Interviewer: How does a small helical protein grip a surface that mixes flexible, positively charged arginines with aromatic and polar side chains? That is the problem posed by this winged helix-turn-helix transcriptional regulator from Heimdallarchaeum.

The target is: MGYRRMREREGSLSLLEQKGALRILLYLLSEKKAMITQLIDNIPGIAQTSVYTSLNKLLVLELIEEEYLPPYNKRVFSLTEKGTKVAEFIQEIQKIIDE

The starting minibinder, 77 residues long, is: SDEVMDELDRIFDEVETFDELKAAIESLRNSSDEKFRIAGNFIYDNAVKRAGGKEPGMEDIFYTYYKMEDELEEALQ

Folding the sequences together gives this model.
């Protein structure tokens, strides 16, 4: 589903429930910036395609932002201000569950 | 065009590797149904364009699928 259909048809929690999305947010909270290859390599047990799907859903939610590294159109991702707040809440939820 | 978009959504939800993705796109491009061929060619041709005329990577194909949805739907009309 492309960005337009996601914004029109998907709830924010439904988008956030994508396999890998929470783990990507936590990874970016820790590492600040990541390329797709770093996410694939450091979030084991998630298919490569699931990383792409999760990143696009997080972009629609405006929890992450992308910048392009010339000359190869490689994308680097980082948390937005809103994404940082969300990732911090997720980290607190994880702490509660793990206690 | 709902059938074509639903099949694309299924493909991008179910494929796990680049080889699977390439095979799925190639299958669309060889479909007996014109609308599936249009969708497969749209994704491949725009991914090649994004890749500078070279063989597209996974990122080029995913970019086309997610960010060029309106253009794809227009091509299917």
């Amino acid at each position: 589903m492309g960005y337009r259909r996601m914004r029109e048809r998907e709830g924010s929690l439904s988008l956030l429930e994508q396999k890998g999305a929470l783990r990507i947010l936590l990874y970016l909270l820790s590492e600040k910036k990541a390329m797709i290859t770093q996410l694939i390599d450091n979030i084991p047990g998630i298919a490569q395609t699931s990383v792409y799907t999760s990143l696009n859903k997080l972009l629609v939610l405006e929890l992450i932002e992308e910048e392009y590294l010339p000359p190869y159109n490689k994308r680097v991702f980082s948390l937005t201000e809103k994404g940082t707040k969300v990732a911090e809440f997720i980290q607190e939820i994880q702490k509660i569950i793990d206690e | 065009s709902d059938e074509v978009m639903d099949e694309l959504d299924r493909i991008f939800d179910e494929v796990e590797t680049f080889d699977e993705l390439k095979a799925a796109i190639e299958s669309l491009r060889n479909s007996s149904d014109e609308k599936f061929r249009i969708a497969g060619n749209f994704i491949y041709d725009n991914a090649v364009k994004r890749a500078g005329g070279k063989e597209p990577g996974m990122e080029d194909i995913f970019y086309t699928y997610y960010k060029m949805e309106d253009e794809l739907e227009e091509a299917l009309q």

Designer: Every structure and effect on binding here is computationally predicted, not measured. The binder's fourth helix supplies most contacts, helped by its first helix and the following loop. Each design mutates the best design so far, initially the starting sequence.

Interviewer: Take F62M with E73P. In the fourth helix, F62 rests against target T49 and Y52, and E73 forms a salt bridge with target R4.

Designer: Predicted affinity falls, and the binder cannot be placed reliably. Methionine lacks the flat ring, while proline removes a charge and tends to break helices. Either could be responsible.

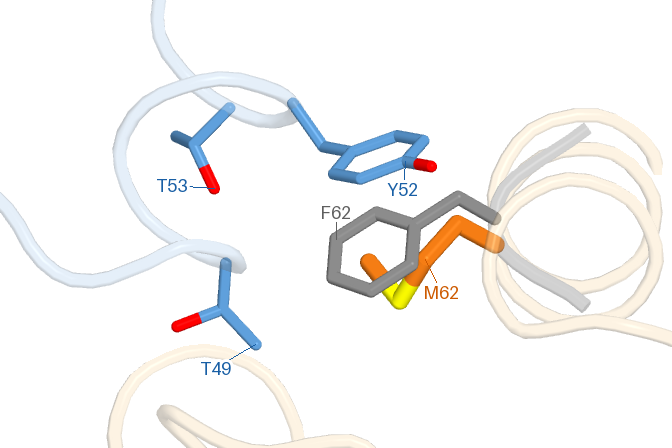
F62M near target T49, Y52 and T53, with the old side chain gray, the new one orange and target residues blue. These views use one predicted model apiece and draw its polar contacts as dashes; the text counts only contacts that most of the models share.

Interviewer: What about D9N and V15I? First-helix D9 pairs with target R5 and hydrogen-bonds to the backbone of target M1. In the loop, V15's backbone bonds to target T49.

Designer: The design ranks worse, with no dependable binding geometry. Asparagine cannot form a salt bridge, which may matter, though the bulkier isoleucine could also disturb the loop.

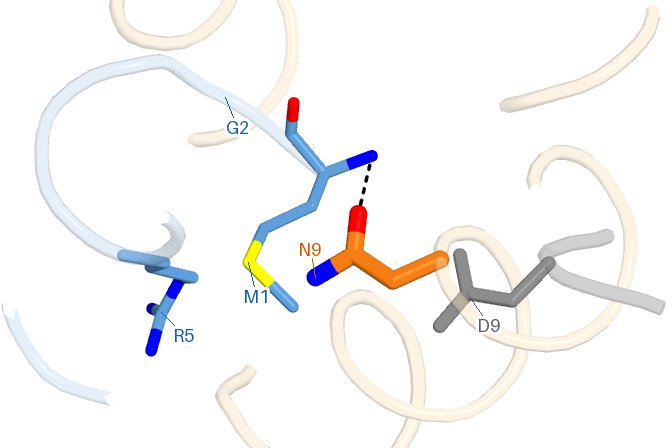
D9N beside target M1, G2 and R5.

Interviewer: And K67R with D70Y? Both sit in the fourth helix, K67 touching target Y3 and pairing with target E66, D70 pairing with target R4.

Designer: Predicted affinity is essentially unchanged, so neither is kept. R67 retains lysine's contacts and adds a hydrogen bond to target Y3, while Y70 finds no lasting partner. A gain and a loss may cancel.

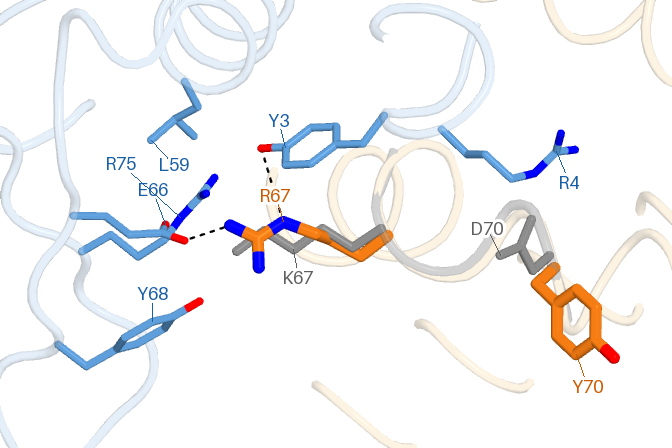
K67R and D70Y with target Y3, R4, E66 and R75.

Interviewer: Consider E69I and E73I. Fourth-helix E69 hydrogen-bonds to the backbone of target G2, R4 and R5 and pairs with that R5. E73 pairs with target R4.

Designer: These are expected to reduce affinity, and the docking becomes uncertain. Isoleucine's side chain offers neither charge nor hydrogen bonds, so it probably suits this polar patch poorly.

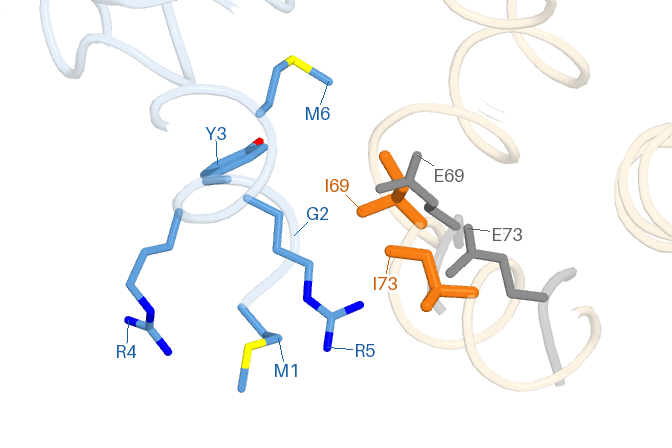
E69I and E73I beside target residues M1 through M6.

Interviewer: What of E16R and Y65F? Loop residue E16 touches target A47. Y65, in the fourth helix, lies against target M1 and hydrogen-bonds to its backbone.

Designer: That pair ranks worse and yields no trustworthy complex. Phenylalanine lacks the hydroxyl for that bond, a plausible cause, but the loop's charge reverses at the same time.

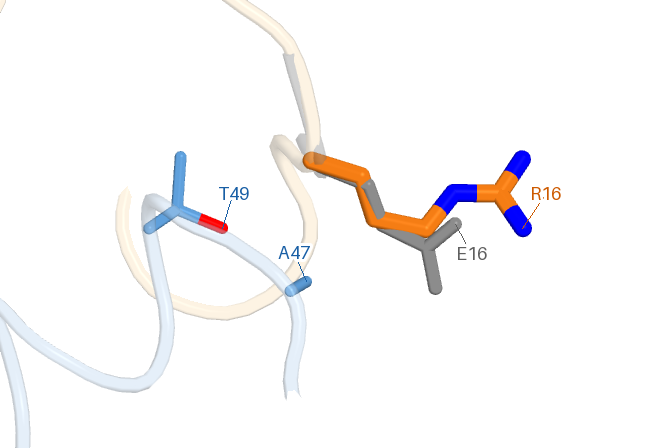
E16R near target A47 and T49.

Interviewer: How about D9T with M58S? D9 holds target M1 and R5, and fourth-helix M58 covers target Q48, T49 and Y52.

Designer: Predicted affinity drops, leaving the binder's position unresolved. Threonine removes a charge and serine removes most of a hydrophobic side chain, so separate parts of the interface may weaken together.

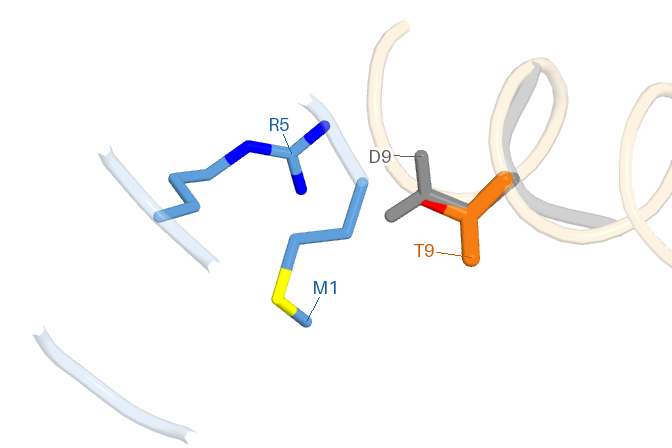
D9T beside target M1 and R5.

Interviewer: Suppose we have E16F and E69W, replacing the glutamates that touch target A47 and the target's N-terminal backbone.

Designer: The ranking worsens, and no convincing arrangement emerges. Tryptophan is bulky and cannot accept backbone hydrogen bonds as a carboxylate does. That is a likely liability, though E16F may contribute.

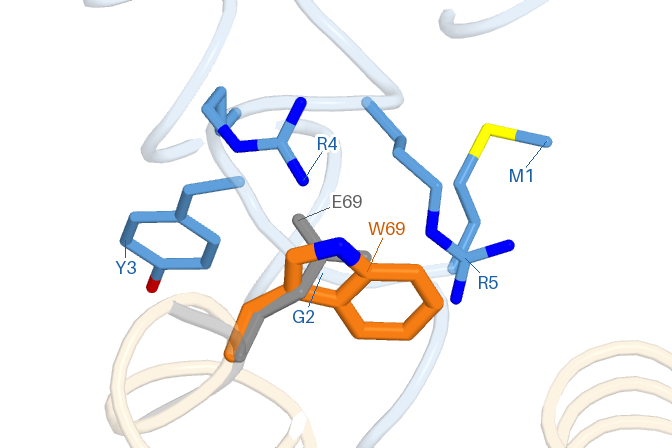
E69W beside target residues M1 through R5.

Interviewer: And E16L with F62N? E16 meets target A47, while F62 lies on target T49 and Y52.

Designer: They are expected to weaken binding, and the model cannot settle on a placement. Small, polar asparagine probably replaces a ring poorly against tyrosine, but its effect is not separated from leucine's.

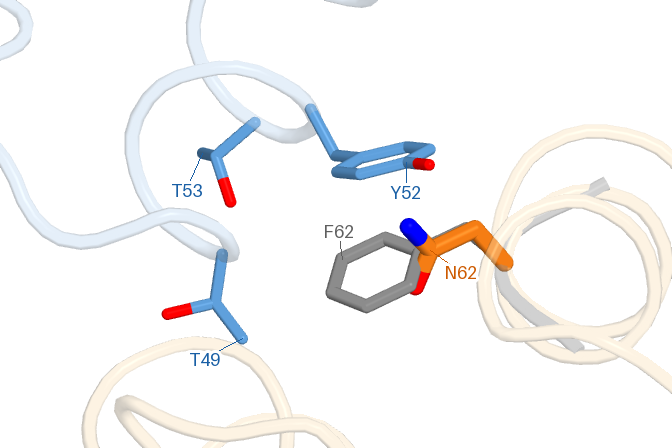
F62N with target T49, Y52 and T53.

Interviewer: What happens with E16R and M58L, at the contact with target A47 and the patch of target Q48, T49 and Y52?

Designer: The design ranks about level, and the starting sequence stays. R16 still touches target A47 and gains a backbone bond to target T49. L58 reaches only target Y52, and binder Y66 loses its packing against target T53. Since E16R is tolerable here, Y65F becomes the likelier culprit in the earlier pairing.

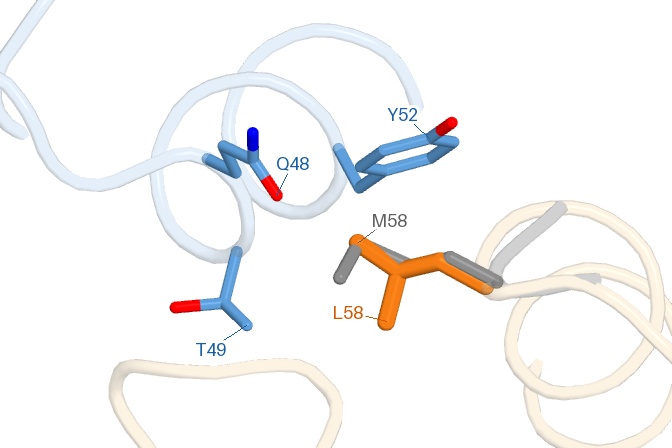
M58L with target Q48, T49 and Y52.

Interviewer: Take F18N and E69L. F18, in the second helix, grazes target Q48. E69 binds the target's N-terminal backbone and R5.

Designer: Predicted affinity declines, without a credible docked structure. Again a nonpolar residue replaces the carboxylate at 69, although losing F18 might also unsettle the binder's own fold.

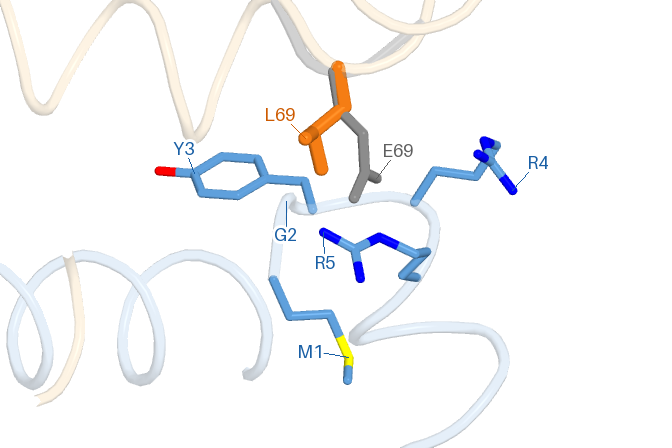
E69L beside target residues M1 through R5.

Interviewer: What about E16K and Y66D? E16 touches target A47. Fourth-helix Y66 nestles among target M1, Y3, M6, T53 and N56, hydrogen-bonding to T53 and, backbone to backbone, to Y3.

Designer: This ranks worse, and its binding mode is unclear. Aspartate puts a short, charged group where a ring fills a partly hydrophobic site. I suspect that more than the lysine, since arginine is tolerated at 16.

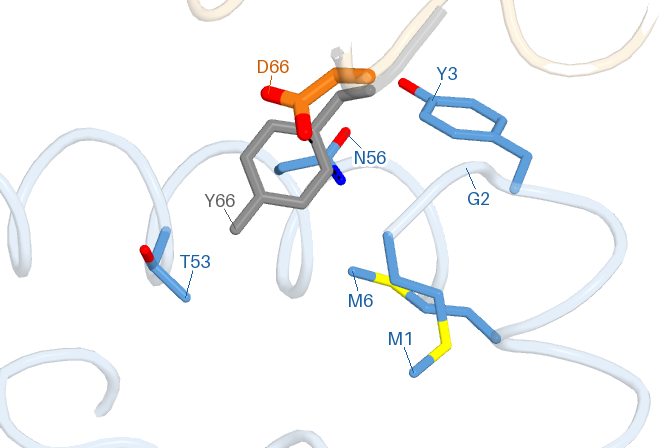
Y66D among target M1, Y3, M6, T53 and N56.

Interviewer: And D2E with K67R? D2, near the binder's N-terminus, has no stable target contact. K67 meets target Y3 and E66.

Designer: Predicted affinity rises sharply, making this the best design so far. R67 again adds a hydrogen bond to target Y3, this time with binder D70 intact. E2 has no stable partner either. The extra bond may help, but the contacts do not explain so large a gain, and neither mutation can take sole credit.

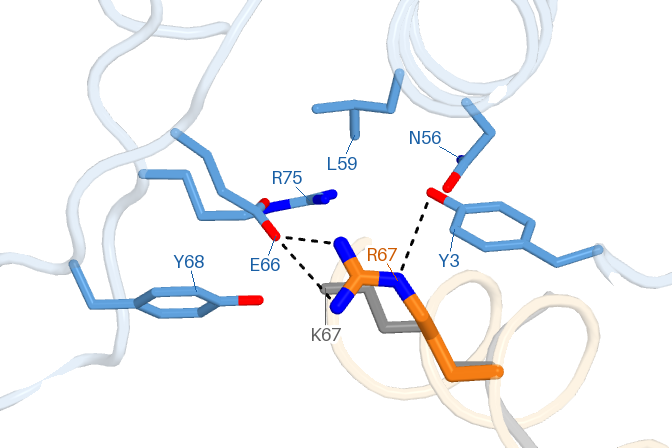
K67R with target Y3, E66, Y68 and R75.

Interviewer: On that background, consider F62M and Y63M. F62 contacts target T49 and Y52, and its helix neighbour Y63 just brushes target Y68.

Designer: The design ranks far worse. M62 keeps the same partners and M63 touches target R75, while binder R67 stops packing against target Y3, among other shifts. Rings may provide a firmer surface than flexible methionines, though the contacts alone hardly account for the size of the drop.

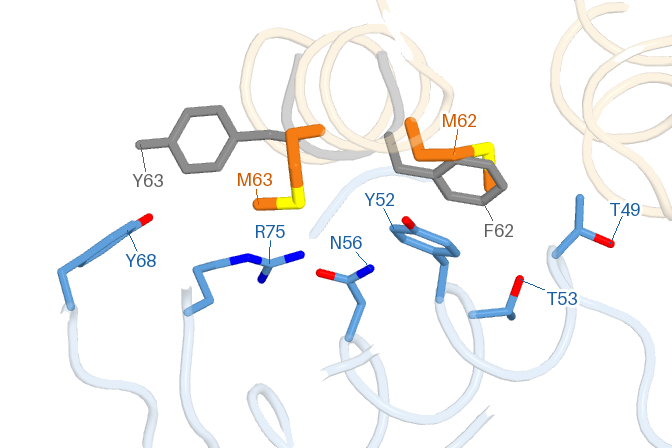
F62M and Y63M with target T49, Y52, Y68 and R75.

Interviewer: What of R67M with E69D? R67 engages target Y3 and E66, and E69 engages target R5 and the nearby backbone.

Designer: These are expected to reduce affinity greatly, and no reliable complex forms in the model. Methionine gives up the salt bridge. Aspartate keeps its charge but may be too short to reach the target's backbone.

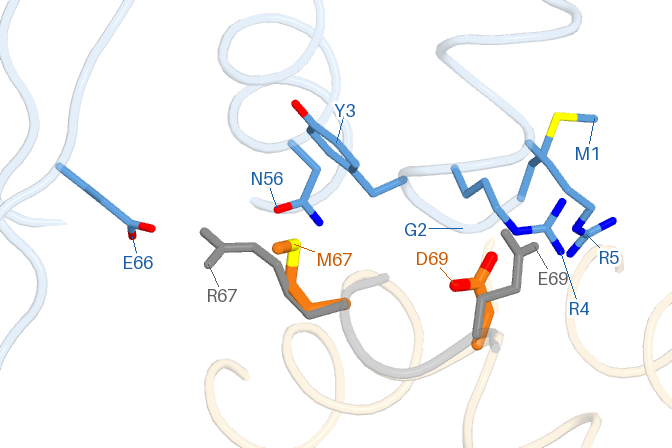
E69D and R67M with target G2, Y3, R4, R5 and E66.

Interviewer: How about T17N and Y66F? Loop residue T17 skims target T49. Y66 now contacts target M1, Y3, M6 and N56, without a bond to T53.

Designer: The pair ranks better and is carried forward. F66 keeps the backbone bond to target Y3 and packs against target G2, Y3, N56 and V60, although binder R67 loses its packing on Y3. N17 only brushes target Q48 and T49. Shedding the hydroxyl may let the ring settle toward nonpolar V60, but N17 could contribute.

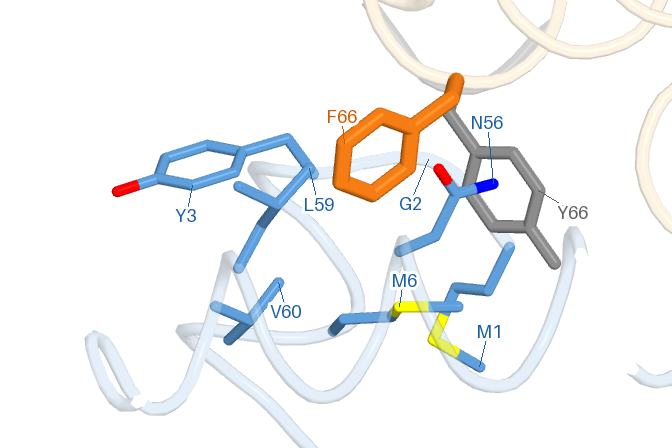
Y66F among target G2, Y3, M6, N56 and V60.

Interviewer: And E16D with F18M? E16 touches target A47, and F18 has only a glancing contact with target Q48.

Designer: Predicted affinity falls, so both are dropped. D16 still touches target A47, while M18 has no persistent contact. Binder F66 shifts from target G2 and V60 toward M1, M6 and T53, suggesting that these mutations alter how the whole binder sits.

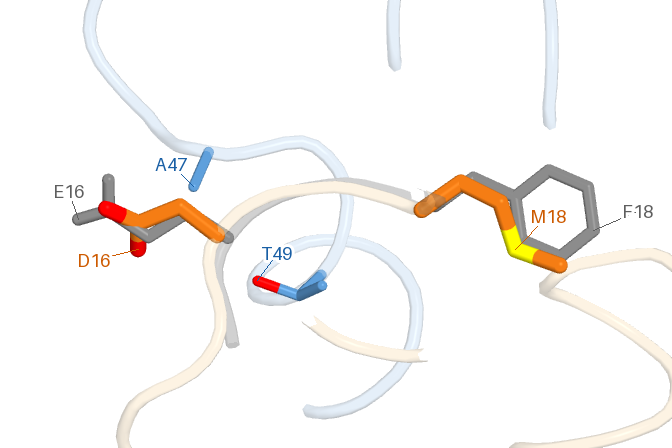
E16D and F18M with target A47 and T49.

Interviewer: What about M58L with Y65D? M58 now lies against target Q48 and Y52. Y65 packs against target M1 and bonds to its backbone.

Designer: They are expected to enhance affinity, and both are kept. L58 preserves methionine's contacts, and D65 keeps the hydrogen bond without the packing. Binder E2 gains salt bridges to target R5 and R9, and binder D6 to target R5, while binder D9 and E69 each lose a bond to the target's backbone. Extra negative charge may suit this arginine-rich region, though the mutations' effects are not separated.

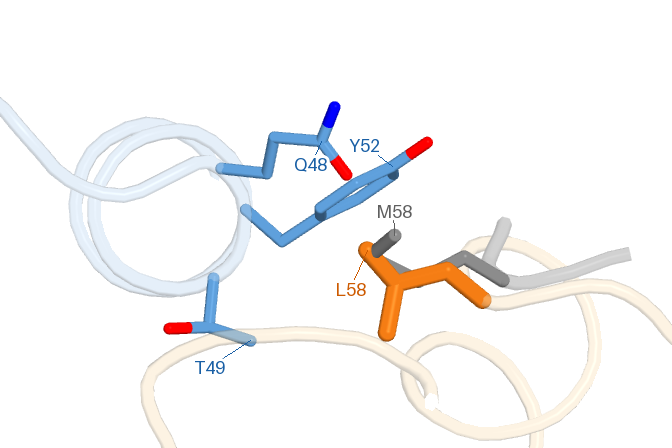
M58L beside target Q48, T49 and Y52.

Interviewer: Which design comes out best overall?

Designer: That one, carrying D2E, T17N, M58L, Y65D, Y66F and K67R. It ranks far better than the start, and its interface is predicted with confidence.

Its sequence is: SEEVMDELDRIFDEVENFDELKAAIESLRNSSDEKFRIAGNFIYDNAVKRAGGKEPGLEDIFYTDFRMEDELEEALQ

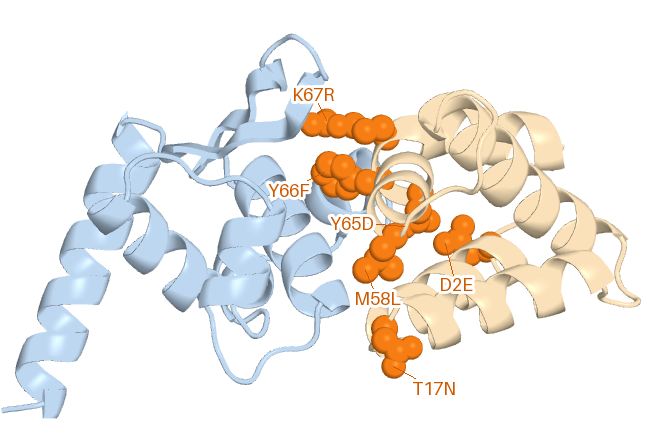
The whole final complex, with the target pale blue, the binder pale orange and side chains that differ from the start as orange spheres.

Interviewer: What does this target want from a binder?

Designer: The predictions favor acidic residues facing target R4, R5 and R9, supplied by binder E2, D6, D9, E69, D70 and E73. Glutamate at 69 looks especially valuable, since it also bonds to the target's backbone. At binder position 65, they favor a side chain that can hydrogen-bond to target M1.

Beside that charged patch, they favor binder F66 among target Y3, M6, L59 and V60, with F62 and a hydrophobic residue at 58 against target Y52. Binder R67 and E59 complement target E66 and R75, respectively, and the binder's loop backbone holds target T49.

The mutations come in pairs, so individual blame is tentative. Still, the predictions argue against neutralizing binder D9, replacing E69, putting proline in the fourth helix, giving up the ring at 62, or placing small polar residues at 58 or 66.